# Editing a minibinder against alkaline-shock protein

The target is alkaline-shock protein from Desulfuribacillus, possibly a single domain of it.

Target sequence: MTTQIIKEIQSISGVKGRLTFNPEVIKHIAAIVARDVIGIYSISGGIFDGIAERLSNKQQYKGIKVVVEESEVVFDINIIVEYAHSIPDIYKELKSDLKQTIYYMTGLEVVEVNLMVDGLKIVEELNEEIAKD

Starting binder: SREALEELLEEVQEADDELFALMARITEMYINRLKELKKNGASDEALKENNEEFGEADKVYSEISEIFEDAIEALKEALS

Backbone model:
């Protein structure tokens, strides 16, 4: 590599720019964040719990829509919630977790999260003594 | 031949699905690393390194994904 090429790279270091991320990757981040929020059962129509199973490439995140403009992010997320969990608390936690994770992973600012609750799931009680044999 | 193009389209689609799944796993790895760094009180420099490494992975994924998308589109046009 010539000295001139190295100097050109170094001179570029002072230029402001923004990272561009693939919208599919931004959806990956959102799906993982939502999975870890207590009270969210799944993303509607997604593969929230099926790590070993794949549907079509794009259909895995049907319940997540993302718009990115000028380093700002808007999410529309459809979820199924677990019974007996506070939806307002779920929404507050999801917004906070998305904003932090997206910012630290991508440098983008989440400015809007629209949550749609498409259904409820009654979670089966644990019968550990019986279910194993 | 048409049969050869159909087989190639299927192979490229399978590879694209594998690439997507791999990137999903990589994304989860970096999110988990971010959580551990924050839990351990890591410096801003360590957090920035995690972000930069993920940004490079995203860039590589996006470049390869675009190639597959273009190839899939071209094969579908040839078969239409």
């Amino acid at each position: 590599m010539t000295t001139q090429i190295i100097k050109e790279i170094q001179s570029i270091s002072g230029v402001k720019g923004r990272l561009t991320f693939n919208p599919e990757v931004i959806k990956h981040i959102a799906a993982i964040v939502a999975r870890d929020v207590i009270g969210i059962y799944s993303i509607s129509g997604g593969i929230f719990d099926g790590i070993a199973e794949r549907l079509s490439n794009k259909q895995q995140y049907k319940g997540i829509k993302v718009v990115v403009e000028e380093s700002e992010v808007v999410f529309d997320i459809n979820i199924i919630v677990e019974y007996a969990h506070s939806i307002p608390d779920i929404y507050k936690e999801l917004k906070s977790d998305l904003k932090q994770t997206i910012y630290y992973m991508t440098g983008l600012e989440v400015v809007e999260v629209n949550l749609m609750v498409d259904g409820l799931k009654i979670v089966e009680e644990l019968n550990e003594e019986i279910a194993k044999d | 031949s048409r049969e050869a193009l159909e087989e190639l389209l299927e192979e490229v689609q399978e590879a694209d699905d594998e690439l997507f799944a791999l990137m999903a796993r990589i994304t989860e790895m970096y999110i988990n690393r971010l959580k551990e760094l924050k839990k351990n009180g890591a410096s801003d420099e360590a957090l920035k390194e995690n972000n930069e490494e993920f940004g490079e992975a995203d860039k590589v994924y996006s470049e390869i994904s675009e190639i597959f998308e273009d190839a899939i589109e071209a094969l579908k046009e040839a078969l239409s």

All structures and binding changes here are computer predictions, not laboratory measurements.

## Design 1: positions 21 and 58

The binder's alanine 21 goes to aspartate and aspartate 58 to asparagine. Ala21, in helix 1, makes no lasting contact; Asp58, in helix 2, rests against target Phe21 and Val25 and hydrogen-bonds to the Asn22 backbone. This variant is predicted to bind more strongly than the starting design and becomes the reference. Asn58 leaves Val25 but adds a bond to the target's Thr20 backbone, while Asp21 stays free. An amide both donates and accepts hydrogen bonds, which may suit this loop, though neither edit is tested alone.

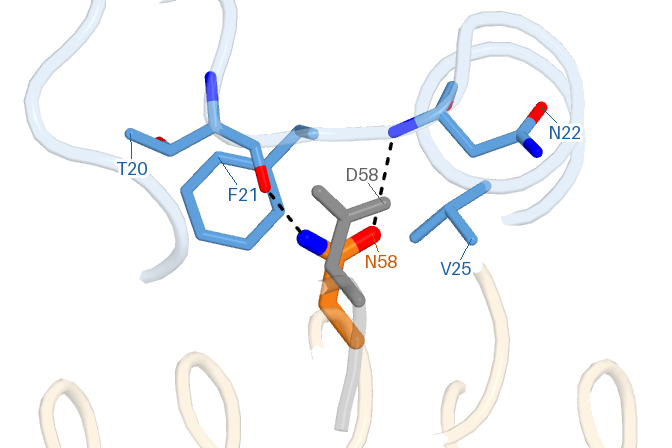
Aspartate 58 to asparagine near Thr20, Phe21, Asn22 and Val25, with the old side chain gray, the new one orange and target residues blue. Only one of the repeated predictions is pictured each time, with dashes for its possible hydrogen bonds; the text counts only contacts that most of the models share.

## Design 2: positions 31 and 54

Isoleucine 31 goes to valine and phenylalanine 54 to histidine. Ile31, in helix 1, sits against target Ile29, Ile32, Thr101 and Met105; Phe54, in helix 2, covers Phe21, Val25, Ile29 and Met105. With these edits, the modelled complex weakens sharply, and the reference stands. No reliable binding pose emerges. Shrinking one side chain and making the other polar probably undermines the hydrophobic core of the interface.

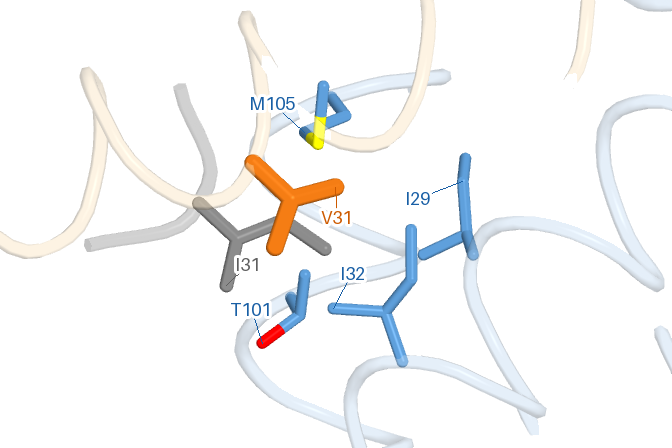
Isoleucine 31 to valine, with target Ile29, Ile32, Thr101 and Met105.

## Design 3: positions 31 and 58

Isoleucine 31 goes to valine again, now with asparagine 58 to glutamine. Ile31 fills the hydrophobic patch, and Asn58 bonds to the target's Thr20 and Asn22 backbone. Our computational screen predicts weaker binding, so neither edit is kept. Val31 touches only target Ile32 and Met105, and Gln58 lies on Phe21 and Val25 without the backbone bonds. Either loss could be responsible.

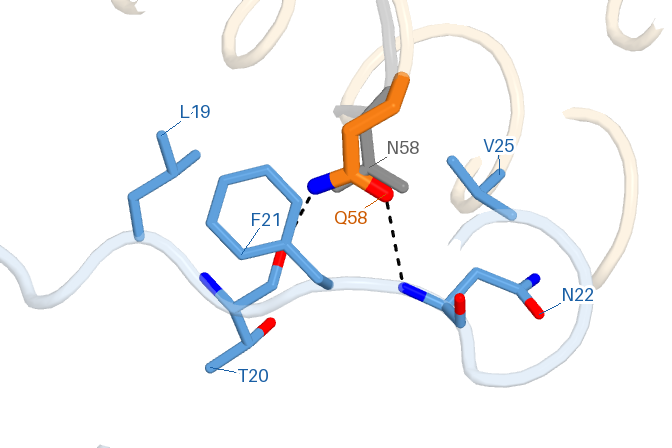
Asparagine 58 to glutamine by target Thr20, Phe21 and Asn22, with the old binder overlaid on the new pose.

## Design 4: position 55

Glycine 55, which grazes target Phe21 from helix 2, goes to aspartate. For this binder, predicted association is disfavored relative to the reference, and the edit is dropped. Asp55 also just grazes Phe21, while binder Asn58 loses its bond to target Asn22. A carboxylate may sit poorly beside the aromatic ring.

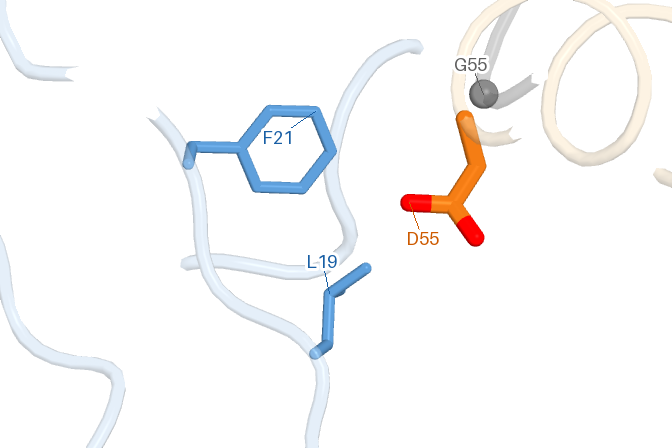
Glycine 55 to aspartate, with target Leu19 and Phe21.

## Design 5: positions 28 and 44

Glutamate 28 goes to isoleucine and aspartate 44 to asparagine. Glu28, in helix 1, leans on target Ile32 and forms a salt bridge with Arg35; Asp44, in helix 2, only brushes Met1. The variant is expected to be a far weaker binder than the reference and is discarded. It has no dependable pose. Losing the salt bridge is the likelier cause, although the edits are not separated.

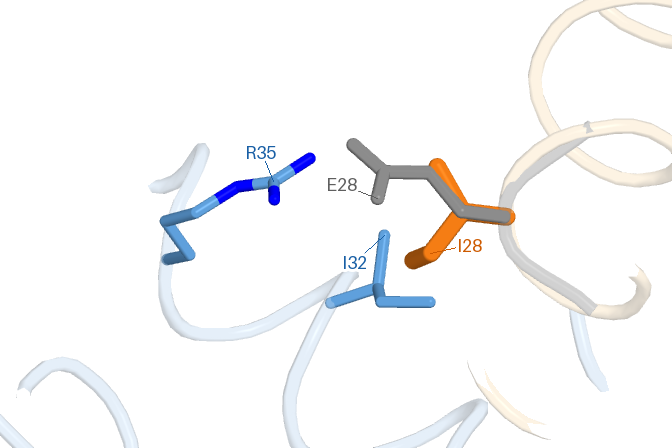
Glutamate 28 to isoleucine by target Ile32 and Arg35, with the variant overlaid on the earlier pose.

## Design 6: position 20

Phenylalanine 20 goes to threonine. Its ring, in helix 1, nestles among target Glu24, His28, Asn57 and Tyr61. Owing to this edit, the predicted complex weakens, so Phe20 stays. Thr20 reaches only target Lys58 and is probably too small to fill the site.

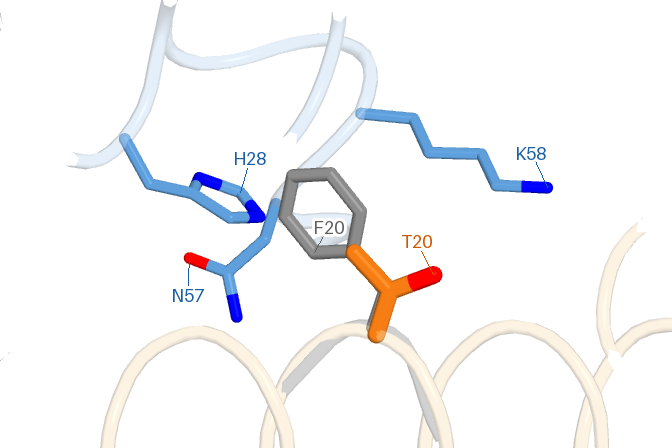
Phenylalanine 20 to threonine by target His28, Asn57 and Lys58, with the old binder overlaid on the new pose.

## Design 7: position 35

Lysine 35, which forms a salt bridge from helix 1 to target Asp36, goes to leucine. The screen predicts essentially unchanged binding, and the reference is retained. Leu35 has no lasting contact, suggesting that the bridge contributes little, as is common for solvent-exposed charge pairs.

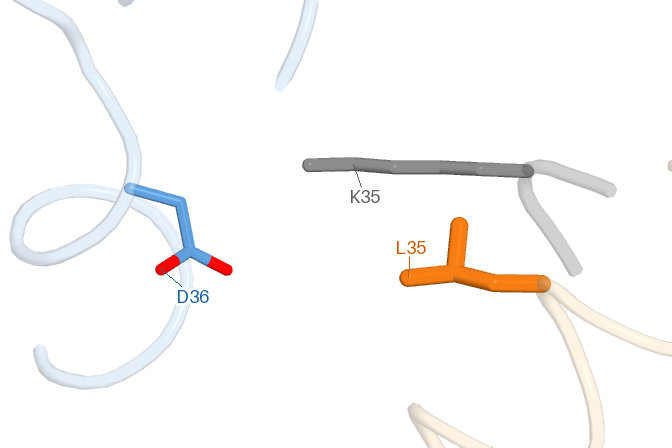
Lysine 35 to leucine, with target Asp36.

## Design 8: positions 13 and 55

Glutamine 13 goes to isoleucine and glycine 55 to alanine. Gln13, in helix 1, has no steady partner, and Gly55 skims target Phe21. For the binder carrying both, predicted association is favored over the reference, which it replaces. The contacts are essentially unchanged and do not explain the gain. Alanine may steady helix 2 better than glycine, but Ile13 could also contribute.

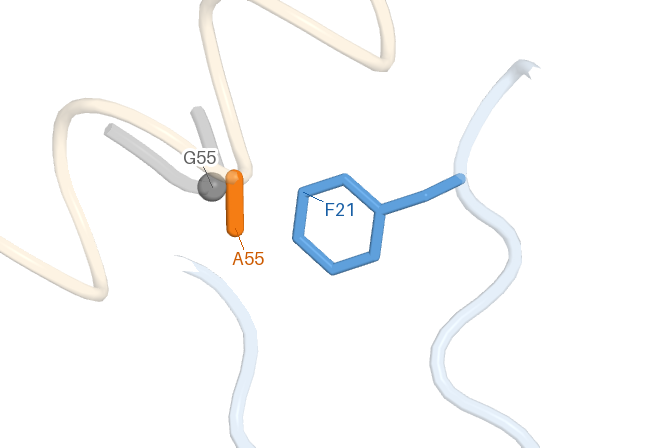
Glycine 55 to alanine, with target Phe21.

## Design 9: positions 28 and 34

Glutamate 28 and leucine 34 each go to arginine. Glu28 pairs with target Arg35, while Leu34, also in helix 1, lies against Thr101, Tyr104 and Met105. This variant is predicted to bind much more weakly and is set aside. Arg28 loses the salt bridge, Arg34 loses Thr101, and binder Lys38 lets go of target Gln100 and Tyr104. Repulsion from Arg35 and a charge on the hydrophobic patch are both plausible causes.

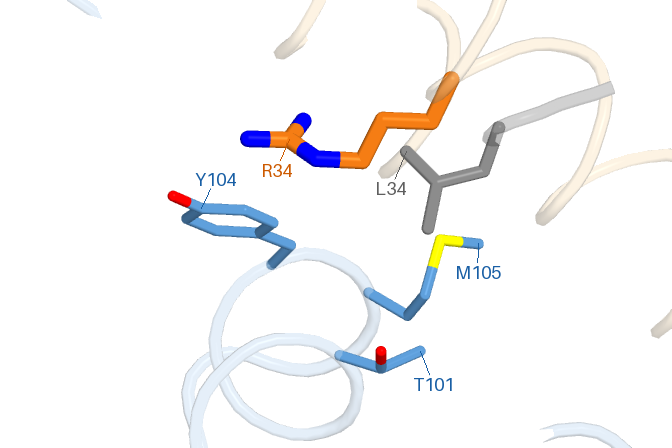
Leucine 34 to arginine, with target Thr101, Tyr104 and Met105.

## Design 10: positions 62 and 69

In helix 2, serine 62 goes to glutamate and glutamate 69 to glutamine. Ser62 lightly touches target Asn22, and Glu69 forms a salt bridge with target Lys58. With this pair, the modelled complex weakens greatly, and neither edit is kept. Glu62 bonds to the Asn22 backbone, binder Asn58 loses its own bond there, and neutral Gln69 only brushes Lys58. The new bond apparently fails to offset these losses.

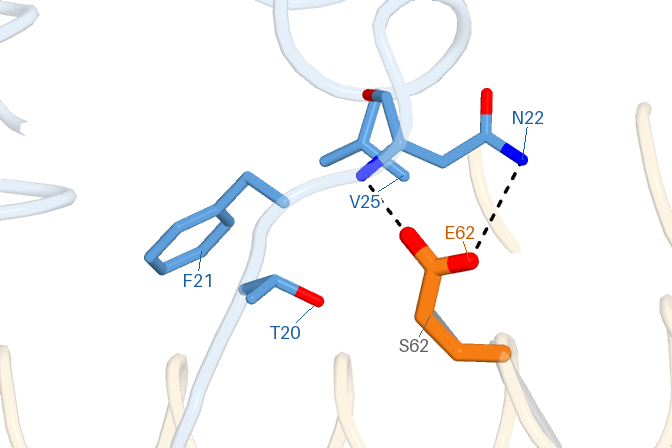
Serine 62 to glutamate by target Phe21 and Asn22, with the old binder overlaid on the new pose.

## Design 11: positions 17 and 47

Aspartate 17 goes to glutamine and leucine 47 to serine. Asp17, in helix 1, meets target Ser56 and Asn57 and bonds to the latter's backbone; Leu47, in helix 2, grazes Tyr104. The screen predicts much weaker binding, so the reference stands. Gln17 merely brushes target Arg54, Ser47 loses contact, and binder Asp21 gives up a hydrogen bond to Asn57. Glutamine may be too long for this loop, though serine could also destabilize helix 2.

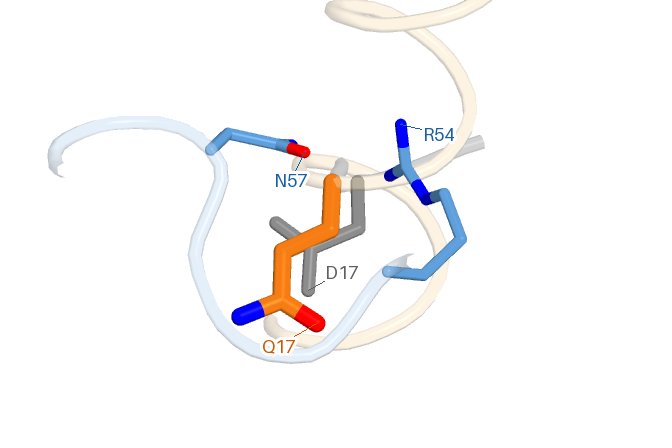
Aspartate 17 to glutamine by target Arg54 and Asn57, with the old binder overlaid on the new pose.

## Design 12: positions 20 and 54

Phenylalanine 20 goes to tyrosine and phenylalanine 54 to leucine. Phe20 contacts target Glu24, His28, Asn57, Lys58 and Tyr61, while Phe54 spans Phe21, Val25, Ile29 and Met105. Predicted association is strongly disfavored relative to the reference, and both edits are dropped. Tyr20 keeps its neighbors and adds a hydrogen bond to Glu24, but Leu54 retains only Met105. That points toward position 54 without isolating it.

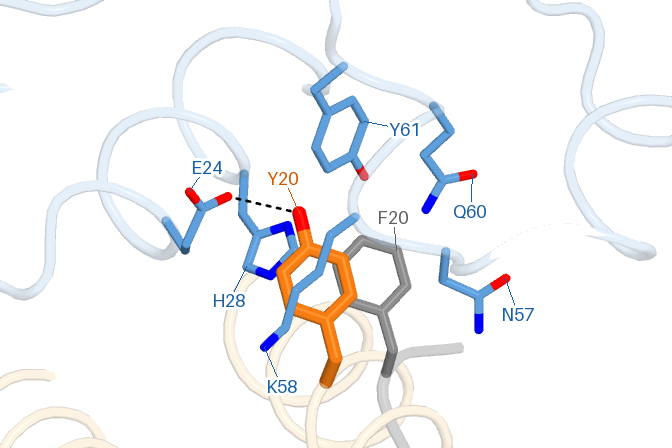
Phenylalanine 20 to tyrosine, with target Glu24, His28, Asn57, Lys58 and Tyr61.

## Design 13: positions 30 and 55

Tyrosine 30 goes to lysine and alanine 55 to glutamate. Tyr30, in helix 1, rests on target Met105, and Ala55 skims Phe21. The variant is expected to be a far weaker binder and is not carried forward. Lys30 still touches Met105, and Glu55 meets target Leu19. Both put charge beside hydrophobic residues, which may be the cost.

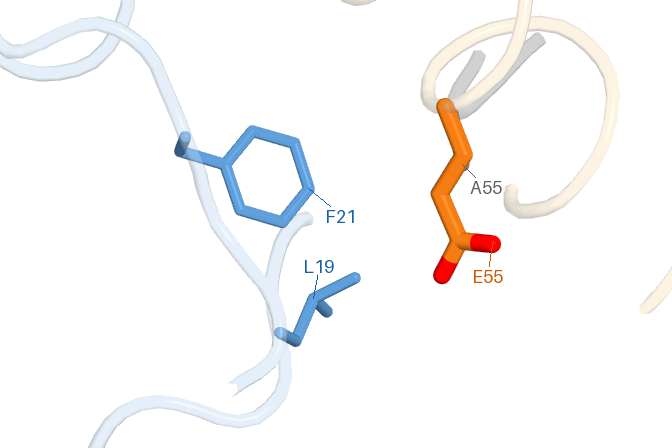
Alanine 55 to glutamate, with target Leu19 and Phe21.

## Design 14: position 24

Alanine 24, which presses on target His28 from helix 1, goes to glycine. Owing to this edit, the predicted complex strengthens, giving a new reference. The backbones of binder Gly24 and Phe20 now hydrogen-bond to His28. Removing the methyl group probably lets the histidine approach the helix.

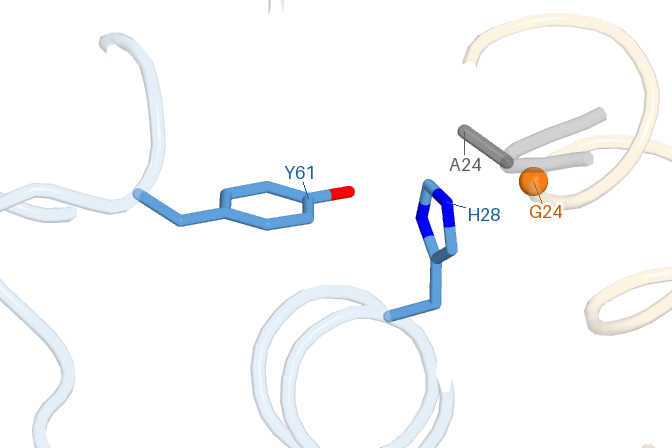
Alanine 24 to glycine, with target His28 and Tyr61.

## Design 15: position 20

Phenylalanine 20, still wedged among target Glu24, His28, Asn57, Lys58 and Tyr61, goes to glutamine. The screen predicts a large loss of binding, so Phe20 stays. Gln20 keeps only the backbone bond to His28, and binder Asp17 detaches from target Ser56 and Asn57. The ring seems to support the neighboring loop contacts as well as its own.

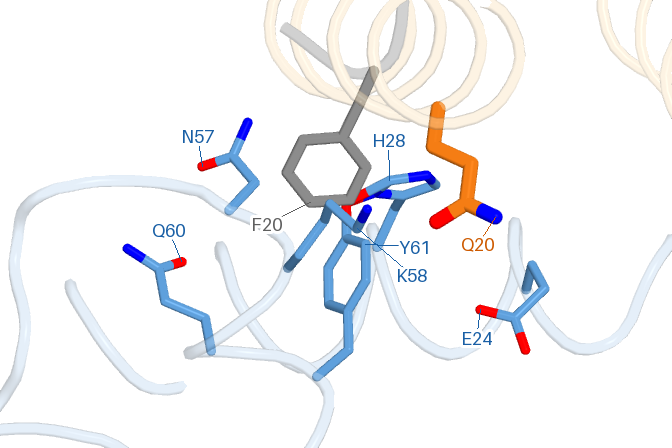
Phenylalanine 20 to glutamine, with target Glu24, His28, Asn57, Lys58 and Tyr61.

## Design 16: positions 17 and 62

Aspartate 17 and serine 62 each go to asparagine. Asp17 holds target Ser56 and Asn57, and Ser62 now hydrogen-bonds to Asn22. Predicted association is on par with the reference, which is retained. Both asparagines preserve those contacts, with Asn17 adding a bond to the target's Leu55 backbone and Asn62 to that of Thr20. Short polar side chains appear sufficient, and the extra bonds bring no evident gain.

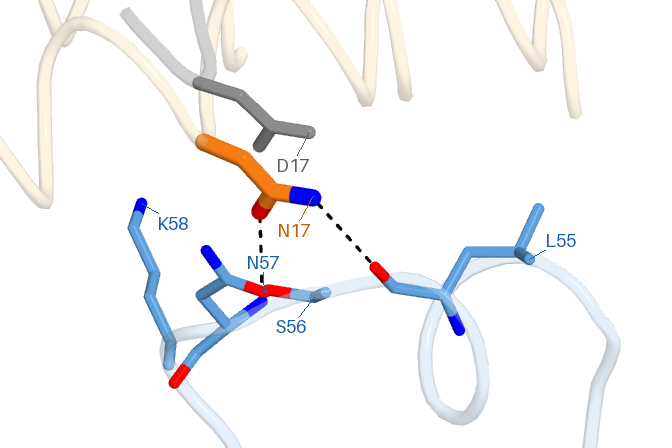
Aspartate 17 to asparagine, with target Leu55, Ser56 and Asn57.

## Design 17: positions 16 and 20

Aspartate 16 goes to glutamate and phenylalanine 20 to isoleucine. Asp16, in helix 1, forms a salt bridge with target Lys58, and Phe20 fills the site by His28 and Tyr61. This variant is predicted to bind far more weakly and is discarded. Glu16 loses the bridge, Ile20 trades the ring's packing for target Gln60, and binder Asp17 shifts from Ser56 and Asn57 to Arg54. Hydrophobicity alone may not replace the ring, though Glu16 could share the blame.

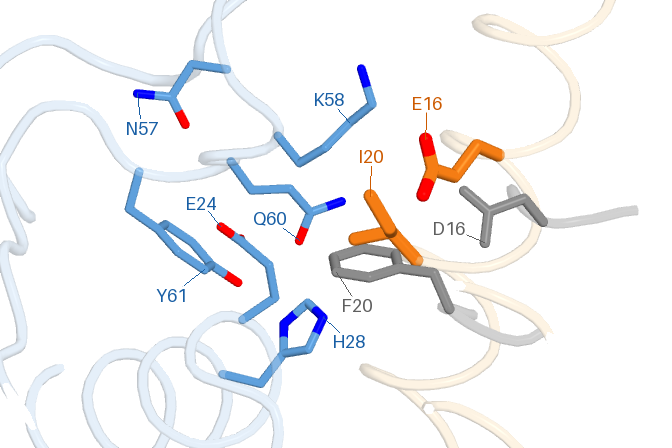
Phenylalanine 20 to isoleucine and aspartate 16 to glutamate, with target His28, Asn57, Lys58, Gln60 and Tyr61.

## The final binder

Design 14 is the best overall, with a confidently modelled interface and far stronger predicted binding than the start. It carries Ile13, Asp21, Gly24, Ala55 and Asn58.

Final sequence: SREALEELLEEVIEADDELFDLMGRITEMYINRLKELKKNGASDEALKENNEEFAEANKVYSEISEIFEDAIEALKEALS

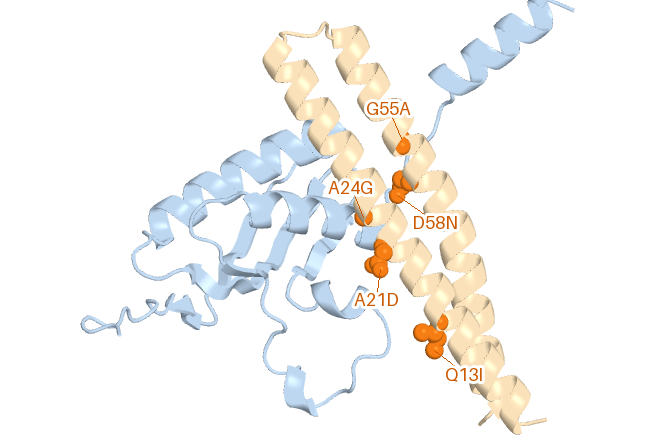
The final complex, with the target pale blue, the binder pale orange and side chains that differ from the start as orange spheres.

## What the target wants

The predictions favor a hydrophobic core of binder Ile31, Leu34 and Phe54, flanked by Tyr30, over the target patch around Ile29 and Met105. They also favor an aromatic ring at binder position 20, with glycine at 24 leaving room for target His28.

The target's loops appear to suit short polar side chains: aspartate or asparagine at binder position 17, asparagine at 58, and serine or asparagine at 62. The best design keeps binder Glu28 facing target Arg35, and Asp16 and Glu69 facing Lys58, whereas the salt bridge from binder Lys35 seems dispensable.

The predictions disfavor replacing Phe20 with a nonaromatic residue, shrinking or charging the core, putting an acid at 55, removing the acid at 28, and lengthening side chains at 17, 58 or 62 to glutamine or glutamate. Most of these lessons come from paired edits; the preferences at 20, at 24 and against aspartate at 55 are the most directly supported.